Target, a DUF2384 domain-containing protein from Vibrio (possibly one domain of it): MDKTKQNATELLTQWGASAAQIESIFHLDSDDSLQTRVNLLFSISDCLHLLYRDENTRNRYMLAKNNGPYFEGRKPLEIIASGKMEDLTEVHARIRMMVCI

Starting design, an antibody Fv made of VH and VL: VH: EVQLQESGPSLVKPSQTLSLTCSVTGDSISDKVWSWIRKFPGNKLEYMGYIFKDGETSYHPSLKSRISITRDTSKNQHYLQLSSVTTEDTATYYCANSKRGYWGEGTLVTVSA VL: DIVLTQSPATLSVTPGDSVSLSCRASQSISNYLHWYQQKSHESPRLLIKYTSESVSGIPSRFSGSGSGTDFTLSINSVETEDFGMYFCQQNSDFPLTFGGGTKLEIK

This is the structural model for those sequences.
């Protein structure tokens, strides 16, 4: 699957993101950051596929409250919907560490 | 069935670069993260770093100036290079995948003058 | 770095005994604590993930408990094949770290 904004939008929709959240995630201004954001979203998806065999569990992960160390009861989707690259990068790093046991 | 096997020199001189190969066999297409771990004399384990399926790496901060983890997907191999070694790098080196149930057999590398 | 302190360093038991191995973290790691076993001349294998989650193929006599900073691996009725080294490992924060190990040996 091509790592495009359109395909990343479909991925976010599968995770339960609202149109407003999707707009916020991609609100950044420069084309240079768009591909980085898309790559990070697909990397999160890849990590979820490694972590969870069940598709419903994978699709609900980002929308559910997460009691992990960094997340502390927040929904990962709400964190990345801030539109800040720092938030997307940190959520990605935290999920990626879960694969490394 | 996934199998991992480390290979490389068992003796390396101080200041040289330690180079190891992890050869992966089997048909597990779900394994996307490959790691290097080492076990020092006295049973101390250190998670050295990993390479993700997109080629991104993460390295232990104490090693980041000396370590390189790379891969060749056409050979189904990944590699560890650790430069400027000292006797304190003497350890058994393991490669492992994200399933954690599949560590290689380990290879002892001794750093000695 | 998060330091994991395992105790005791060595535990001498007779087959059939039930034992508990301790792992203590230098800061809260929630439930991001995993247990490995390494028998002589073997590679490490994962026993318990995320404090208490079972791993396929691992005998039910192994169980884990704890949270935050204090974690326990329990082995109910030790069998002769259980002797070896046991390590805890955390993935709560980078870098990933291991405990110093507990050696389970025959009395």
């Amino acid at each position: 699957m091509d790592k495009t904004k359109q395909n990343a939008t479909e991925l976010l929709t599968q995770w339960g993101a609202s149109a407003a959240q999707i707009e916020s995630i991609f609100h950044l201004d420069s084309d240079d950051s768009l591909q980085t954001r898309v790559n990070l979203l697909f990397s999160i998806s890849d990590c979820l596929h490694l972590l969870y065999r069940d598709e419903n569990t994978r699709n609900r992960y980002m929308l559910a409250k997460n009691n992990g160390p960094y997340f502390e009861g927040r929904k990962p989707l709400e964190i990345i919907a801030s539109g800040k690259m720092e938030d997307l990068t940190e959520v990605h790093a935290r999920i990626r560490m879960m694969v490394c046991i | 069935e996934v199998q991992l096997q480390e290979s490389g020199p068992s003796l390396v001189k101080p200041s040289q670069t330690l180079s190891l190969t992890c050869s992966v066999t089997g048909d597990s297409i779900s394994d996307k993260v490959w790691s290097w771990i080492r076990k020092f004399p006295g049973n101390k384990l250190e998670y050295m770093g990993y390479i993700f399926k997109d080629g991104e790496t993460s390295y232990h901060p104490s090693l980041k100036s000396r370590i390189s983890i790379t891969r060749d997907t056409s050979k189904n191999q990944h590699y560890l290079q650790l430069s400027s070694v000292t006797t304190e790098d003497t350890a058994t080196y393991y490669c492992a995948n994200s399933k954690r149930g599949y560590w290689g057999e380990g290879t002892l590398v001794t750093v000695s003058a | 770095d998060i330091v994991l302190t395992q105790s005791p360093a060595t535990l001498s038991v007779t087959p059939g005994d039930s034992v508990s191995l301790s792992c203590r973290a230098s800061q809260s790691i929630s439930n991001y604590l995993h247990w490995y076993q390494q028998k002589s001349h073997e590679s490490p294998r994962l026993l318990i993930k995320y404090t208490s989650e079972s791993v396929s193929g691992i005998p039910s006599r192994f169980s884990g408990s704890g949270s935050g900073t204090d974690f326990t691996l329990s082995i109910n009725s030790v069998e002769t094949e259980d002797f070896g080294m046991y390590f805890c490992q955390q993935n709560s924060d980078f870098p990933l770290t291991f405990g110093g190990g507990t050696k389970l040996e025959i009395k």

Binder residues carry the prefix H: or L:, while target residues have none. Numbering runs sequentially along each chain as shown, so it won't match the usual antibody schemes. Nobody has tested any of these effects at the bench: the structures and the outcomes are all model predictions.

The site is mostly helical, with Cys47, Leu50, Leu51, Tyr61 and the stretch from Ala93 to Val99, plus loop residues Tyr52, Pro69, Cys100 and Ile101. It is largely greasy, but Arg94 and Arg96 add positive charge, and the backbone near the C-terminal end offers hydrogen-bonding groups. In the starting model, the heavy chain covers Arg96, Val99 and Cys100, while the light chain covers Pro69, Arg94 and the run from Met97 to Ile101.

Each mutant below is built on the reference, meaning the best design so far.

### Mutant 1: L:Ser92Ala

This CDR-L3 mutation is expected to help, and the mutant becomes the new reference. L:Ser92 sits against the target's Pro69, and L:Ala92 keeps that contact. The serine hydroxyl has no hydrogen bond to the target in the model, so a plausible reason is that a small nonpolar side chain suits proline better.

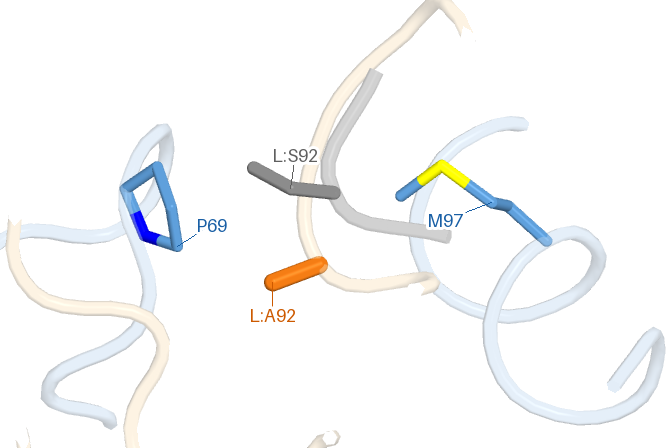
Close-up of L:Ser92Ala near the target's Pro69 and Met97, with the old side chain in gray, the new one in orange and the target's residues in blue. Here and below, any dashes link polar atoms that lie close in one sampled model; the text follows the consensus of the predictions, so the two can differ.

### Mutant 2: H:Phe52Leu

This CDR-H2 mutation is expected to hurt badly, so the reference stays. H:Phe52 packs against Cys47, Arg96 and Val99 on the target; H:Leu52 keeps only Arg96. Leucine is still hydrophobic, so greasiness alone doesn't seem to be enough here. The likely loss is the reach and flat face of the aromatic ring.

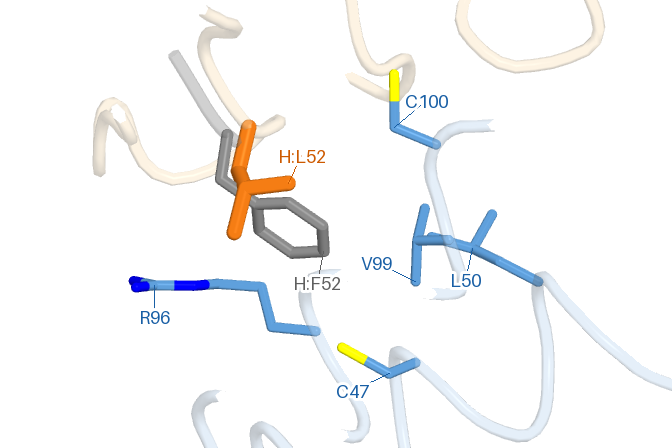
Close-up of H:Phe52Leu with the target's Cys47, Leu50, Arg96, Val99 and Cys100.

### Mutant 3: H:Phe52Asp/H:Gly101Glu

This pair, in CDR-H2 and CDR-H3, is expected to hurt badly, and the reference is unchanged. H:Asp52 forms a salt bridge with Arg96 but gives up the phenylalanine's packing on Cys47 and Val99. Position H:101 has no steady target contact before or after. Elsewhere, H:Lys53 gains a salt bridge with Asp46, while H:Tyr47 loses its contacts with Ile101. The new charge pairs apparently don't make up for the lost greasy contact, though this mutant alone can't divide the blame between its two mutations.

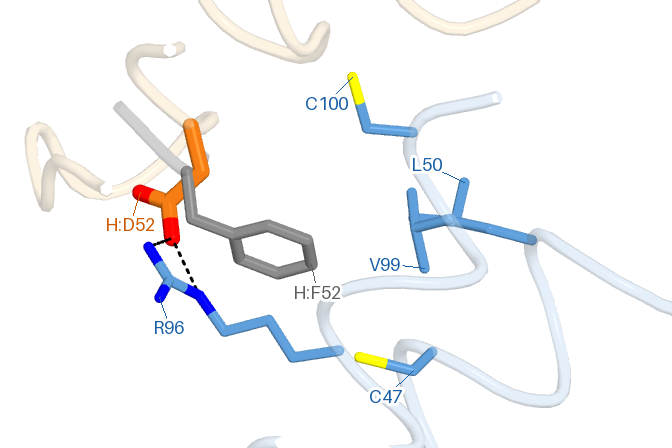
Close-up of H:Phe52Asp with the target's Cys47, Leu50, Arg96, Val99 and Cys100.

### Mutant 4: H:Tyr50Phe

This CDR-H2 mutation is expected to be neutral, so the reference stays. H:Tyr50 packs on Cys100, and H:Phe50 does the same. The two side chains differ only by a hydroxyl, which makes no hydrogen bond to the target in the model. The ring seems to be the part that matters.

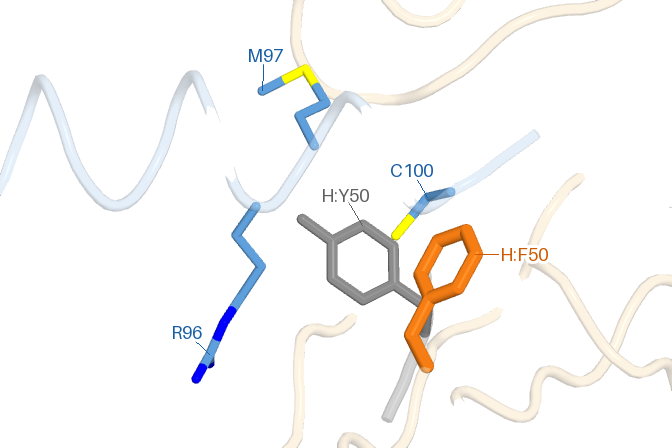
Close-up of H:Tyr50Phe with the target's Arg96, Met97 and Cys100.

### Mutant 5: H:Val33Ile/L:Lys49Arg

This pair, in CDR-H1 and the light-chain framework, is expected to help, and both mutations carry forward into a new reference. H:Ile33 still packs on Cys100 and L:Arg49 still packs on Ile101. Nearby, the side chain of H:Ser98 picks up a hydrogen bond to the backbone of Ile101, and L:Gln89 now packs on Ile101. Isoleucine's extra carbon may fill the greasy site a little better, but the two contributions can't be separated.

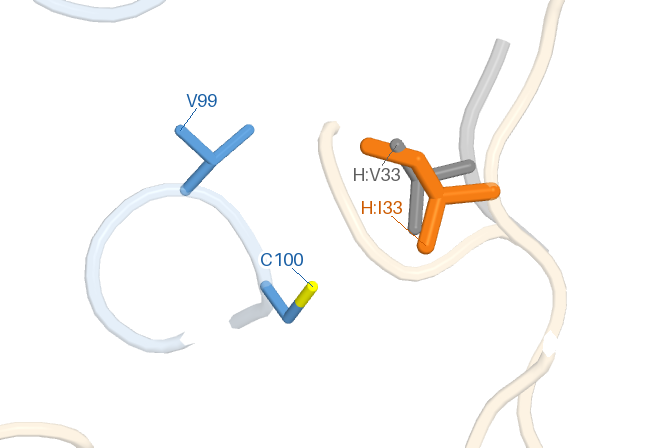
Close-up of H:Val33Ile with the target's Val99 and Cys100.

### Mutant 6: H:Tyr50Val/L:Arg49Gly

This pair is expected to hurt, so the reference stays. H:Val50 touches Met97 as well as Cys100, while L:Gly49, with no side chain, loses Ile101. H:Ile33 also drops its contact with Cys100, and H:Tyr47 loses both its packing and its hydrogen bond at Ile101. Valine is much smaller than tyrosine, which may leave the surroundings poorly supported, but the glycine could share the blame.

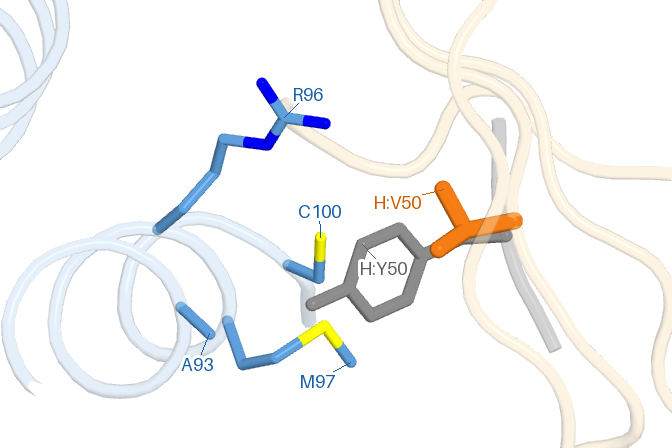
Close-up of H:Tyr50Val with the target's Ala93, Arg96, Met97 and Cys100.

### Mutant 7: H:Lys53Ser/H:Lys99Arg

This pair, in CDR-H2 and CDR-H3, is expected to help, and the mutant becomes the new reference. H:Lys53 only grazes Leu50, and H:Ser53 has no steady contact. H:Lys99 has only faint contacts with Leu50, Val99 and Ile101, whereas H:Arg99 packs on Val99 and its side chain hydrogen-bonds to the backbone of Leu50 and Val99. Arginine can make several hydrogen bonds at once, so it is the more visible candidate for the gain, but no mutant tests either mutation alone.

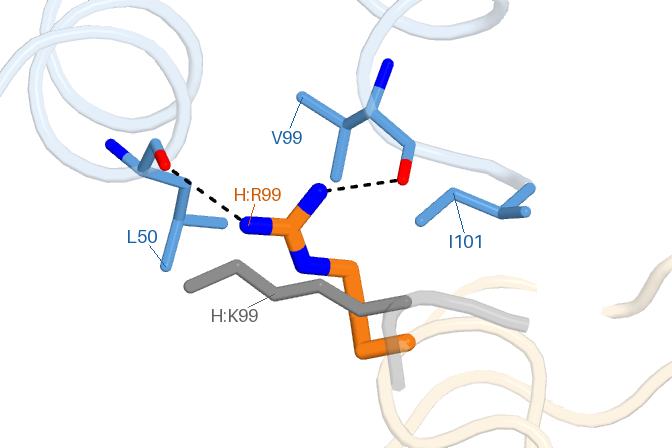
Close-up of H:Lys99Arg with the target's Leu50, Val99 and Ile101.

### Mutant 8: H:Asp54Ile

This CDR-H2 mutation is expected to hurt badly, and the reference is unchanged. H:Asp54 holds a salt bridge with Arg96. H:Ile54 can't form one; the modelled pose shifts, and the isoleucine ends up against Asn39. H:Phe52 loses Val99 and Cys100 along the way, and H:Arg99 loses its hydrogen bond to the backbone of Val99. Swapping a negative charge for a greasy side chain beside an arginine is the likely problem.

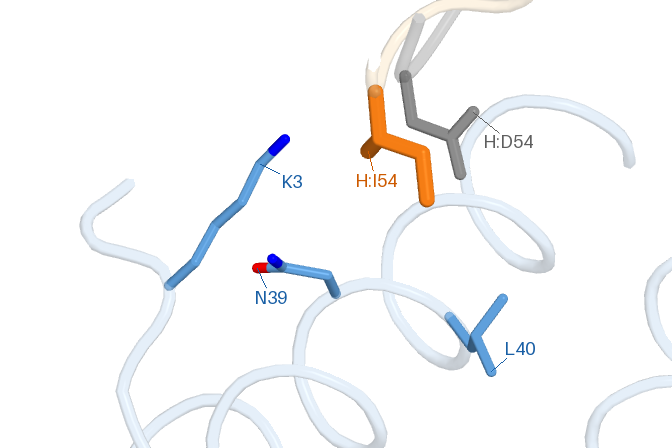
Close-up of H:Asp54Ile with the target's Lys3, Asn39 and Leu40, the old binder laid onto the new pose.

### Mutant 9: L:His34Leu/L:Tyr50Thr

This pair, in CDR-L1 and CDR-L2, is expected to hurt badly, so the reference stays. L:Leu34 keeps the histidine's packing on Ile101. L:Tyr50 packs on Leu51 and Ile101, and its side chain hydrogen-bonds to the backbone of Met98 and Val99; L:Thr50 does none of this and only brushes Tyr52. H:Arg99 also loses its backbone hydrogen bonds. Threonine is probably too short to replace tyrosine, though L:His34Leu may contribute too.

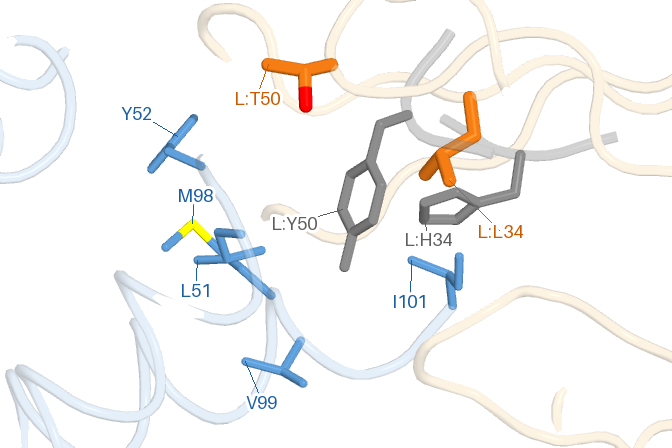
Close-up of L:His34Leu and L:Tyr50Thr with the target's Leu51, Tyr52, Met98, Val99 and Ile101.

### Mutant 10: L:Arg49Ser

This framework mutation is expected to be neutral, so the reference stays. L:Arg49 packs on Ile101, and the shorter L:Ser49 hardly reaches it. H:Ser98 trades its side-chain hydrogen bond to Ile101 for a backbone-to-backbone one and also packs on Cys100. The arginine's contact seems to be worth little by itself.

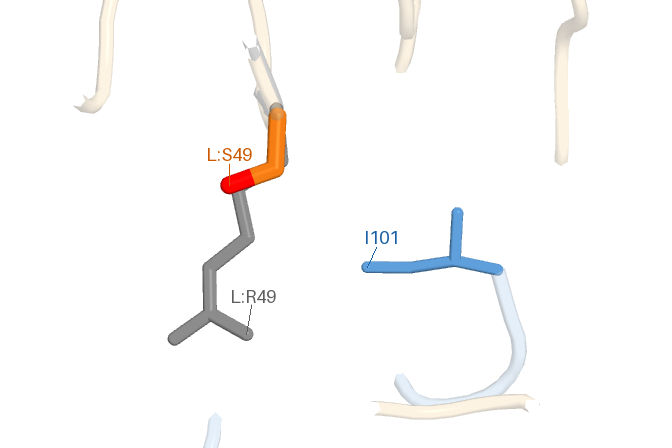
Close-up of L:Arg49Ser with the target's Ile101.

### Mutant 11: H:Phe52Asp

On the current reference, this single mutation is expected to hurt badly, and the reference is unchanged. H:Phe52 now packs on Arg96, Val99 and Cys100. H:Asp52 loses all three and has only marginal contact with Ser43 and His92, while H:Asp54 loses its salt bridge with Arg96. With no partner mutation involved, the result suggests that a small charged group is a poor stand-in for an aromatic ring on this greasy patch.

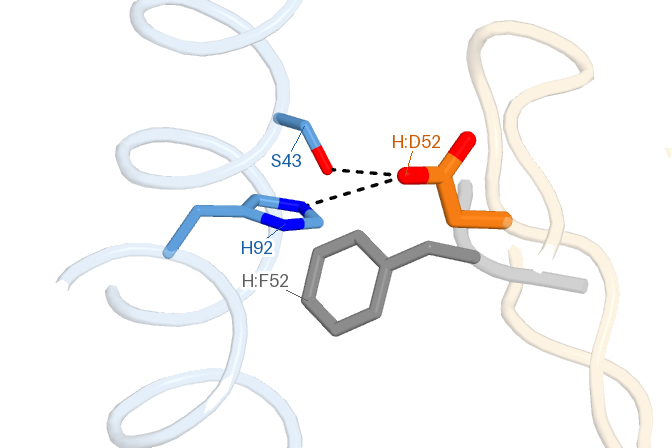
Close-up of H:Phe52Asp with the target's Ser43 and His92, the old binder laid onto the new pose.

### Mutant 12: H:Phe52Gln/L:Asn91Trp

This pair is expected to hurt badly, so the reference stays. In the reference, the side chain of L:Asn91 hydrogen-bonds to the backbone of Met97, Met98 and Cys100, and H:Phe52 makes its usual greasy contacts. The model doesn't place either replacement reliably, so there are no new contacts worth interpreting. Tryptophan's bulk and glutamine's polarity are both possible culprits.

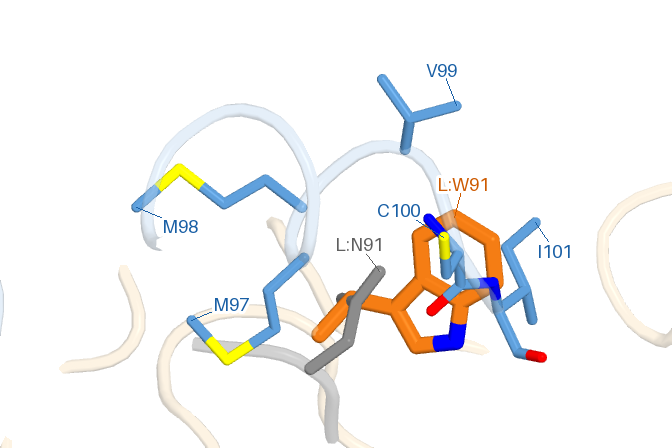
Close-up of L:Asn91Trp with the target's Met97, Met98, Val99, Cys100 and Ile101, the mutant laid onto the earlier design's pose.

### Mutant 13: H:Tyr50Gly

This mutation is expected to hurt badly, and the reference is unchanged. H:Tyr50 packs on Cys100, whereas H:Gly50 has no side chain to do so. H:Tyr47 loses its contacts with Ile101 and H:Phe52 loses Val99, even as H:Ser98 gains contacts. Removing the ring probably leaves a gap that its neighbors don't fill.

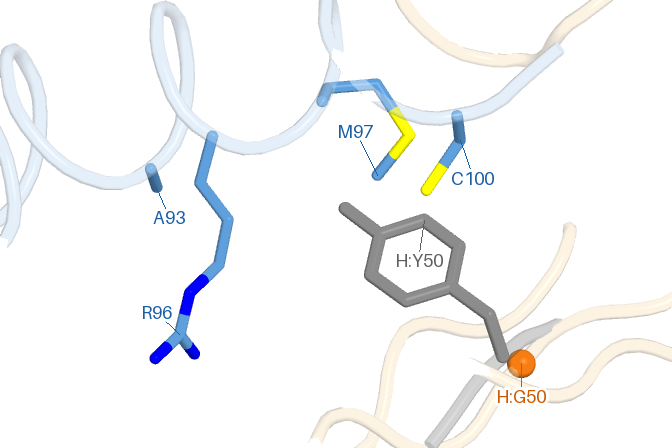
Close-up of H:Tyr50Gly with the target's Ala93, Arg96, Met97 and Cys100.

### Mutant 14: L:Ser28Pro/L:Asp93Glu

This pair, in CDR-L1 and CDR-L3, is expected to hurt badly, so the reference stays. L:Glu93 keeps both the salt bridge with Arg94 and the packing on Pro69, and position L:28 stays at the fringe of Pro69. The one listed loss is the hydrogen bond from L:Tyr32 to Tyr52. That looks thin for so large a drop, and the contacts don't really explain it.

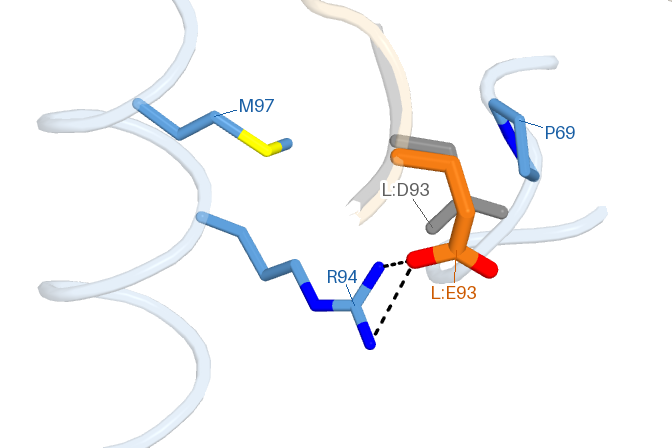
Close-up of L:Asp93Glu with the target's Pro69, Arg94 and Met97.

### Mutant 15: H:Phe52Asp/L:Asp93Glu

This pair is expected to hurt badly, and the reference is unchanged. Here H:Asp52 does pack on Arg96 and form a salt bridge with it, but Val99 and Cys100 are lost, as is the salt bridge from H:Asp54 to the same arginine. L:Glu93 keeps Arg94 but not Pro69. One acid seems to replace another at Arg96, with the aromatic packing gone.

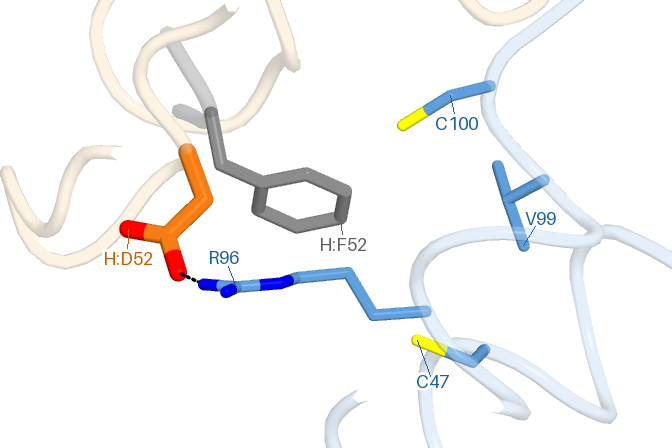
Close-up of H:Phe52Asp with the target's Cys47, Arg96, Val99 and Cys100.

### Mutant 16: H:Phe52Gln/L:Arg49Leu

This pair is expected to hurt badly, so the reference stays. The model places neither new side chain with confidence, leaving no reliable contacts to compare. Losing the phenylalanine's greasy ring to a polar side chain is a reasonable suspect, but L:Arg49Leu can't be cleared.

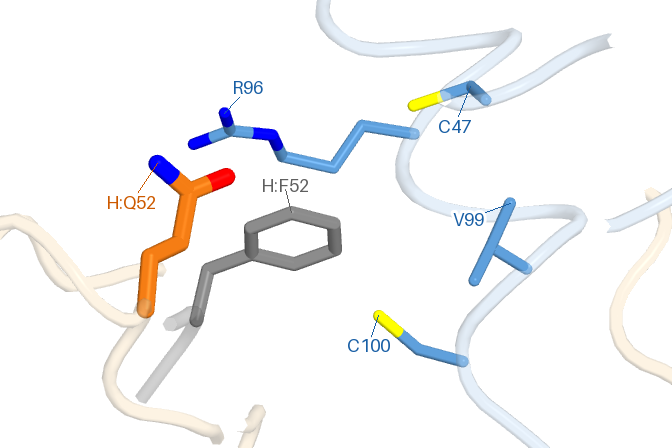
Close-up of H:Phe52Gln with the target's Cys47, Arg96, Val99 and Cys100, the mutant laid onto the earlier design's pose.

### Mutant 17: H:Tyr50Trp/L:Glu53Tyr

This pair is expected to hurt, and the reference is unchanged. H:Trp50 still packs on Cys100, and position L:53 has no steady contact either way. However, H:Phe52 loses Val99 and L:Gln89 loses Ile101. The larger tryptophan may crowd its neighbors, though the mutations aren't separated.

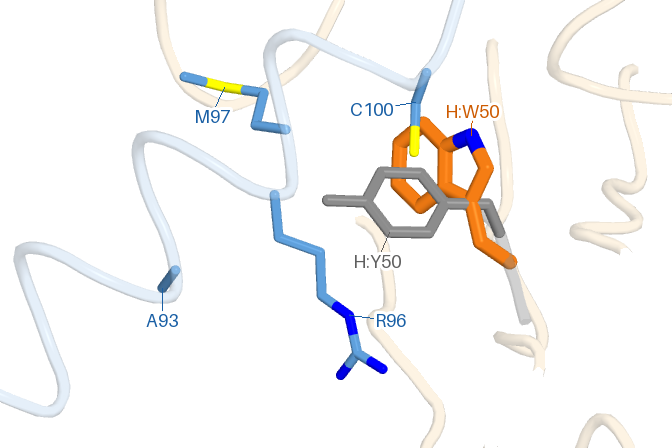
Close-up of H:Tyr50Trp with the target's Ala93, Arg96, Met97 and Cys100.

### Where it ends up

The best design overall is mutant 7, which carries L:Ser92Ala, H:Val33Ile, L:Lys49Arg, H:Lys53Ser and H:Lys99Arg. It is predicted to be far better than the start: VH: EVQLQESGPSLVKPSQTLSLTCSVTGDSISDKIWSWIRKFPGNKLEYMGYIFSDGETSYHPSLKSRISITRDTSKNQHYLQLSSVTTEDTATYYCANSRRGYWGEGTLVTVSA VL: DIVLTQSPATLSVTPGDSVSLSCRASQSISNYLHWYQQKSHESPRLLIRYTSESVSGIPSRFSGSGSGTDFTLSINSVETEDFGMYFCQQNADFPLTFGGGTKLEIK

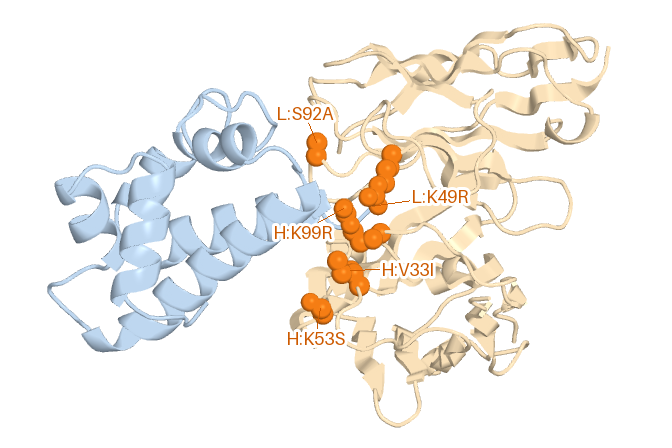
The whole final complex, with the target in pale blue, the binder in pale orange and the side chains that differ from the start shown as orange spheres.

### What this target wants from a binder

The predictions favor an aromatic ring at H:52, over Arg96, Val99 and Cys100. Leucine and aspartate each fail there alone, and glutamine fails in both pairs that include it. At H:50 they favor tyrosine or phenylalanine; glycine is much worse, and valine and tryptophan look worse in pairs. An acid at H:54 should stay to meet Arg96.

On the light chain, the model relies on tyrosine at L:50 and asparagine at L:91 for hydrogen bonds to the target's backbone, though their replacements were only tried in pairs. Aspartate at L:93 pairs with Arg94, and glutamate is unproven because both pairs containing it do badly. A small nonpolar residue at L:92 suits Pro69. Arginine at H:99 and isoleucine at H:33 look favorable, each with a partner mutation sharing the credit. L:49 looks forgiving, since serine does about as well as arginine.

What to avoid is trading aromatic packing for charge at H:52, or removing the acid that faces Arg96. A new salt bridge on paper doesn't rescue a lost greasy contact here.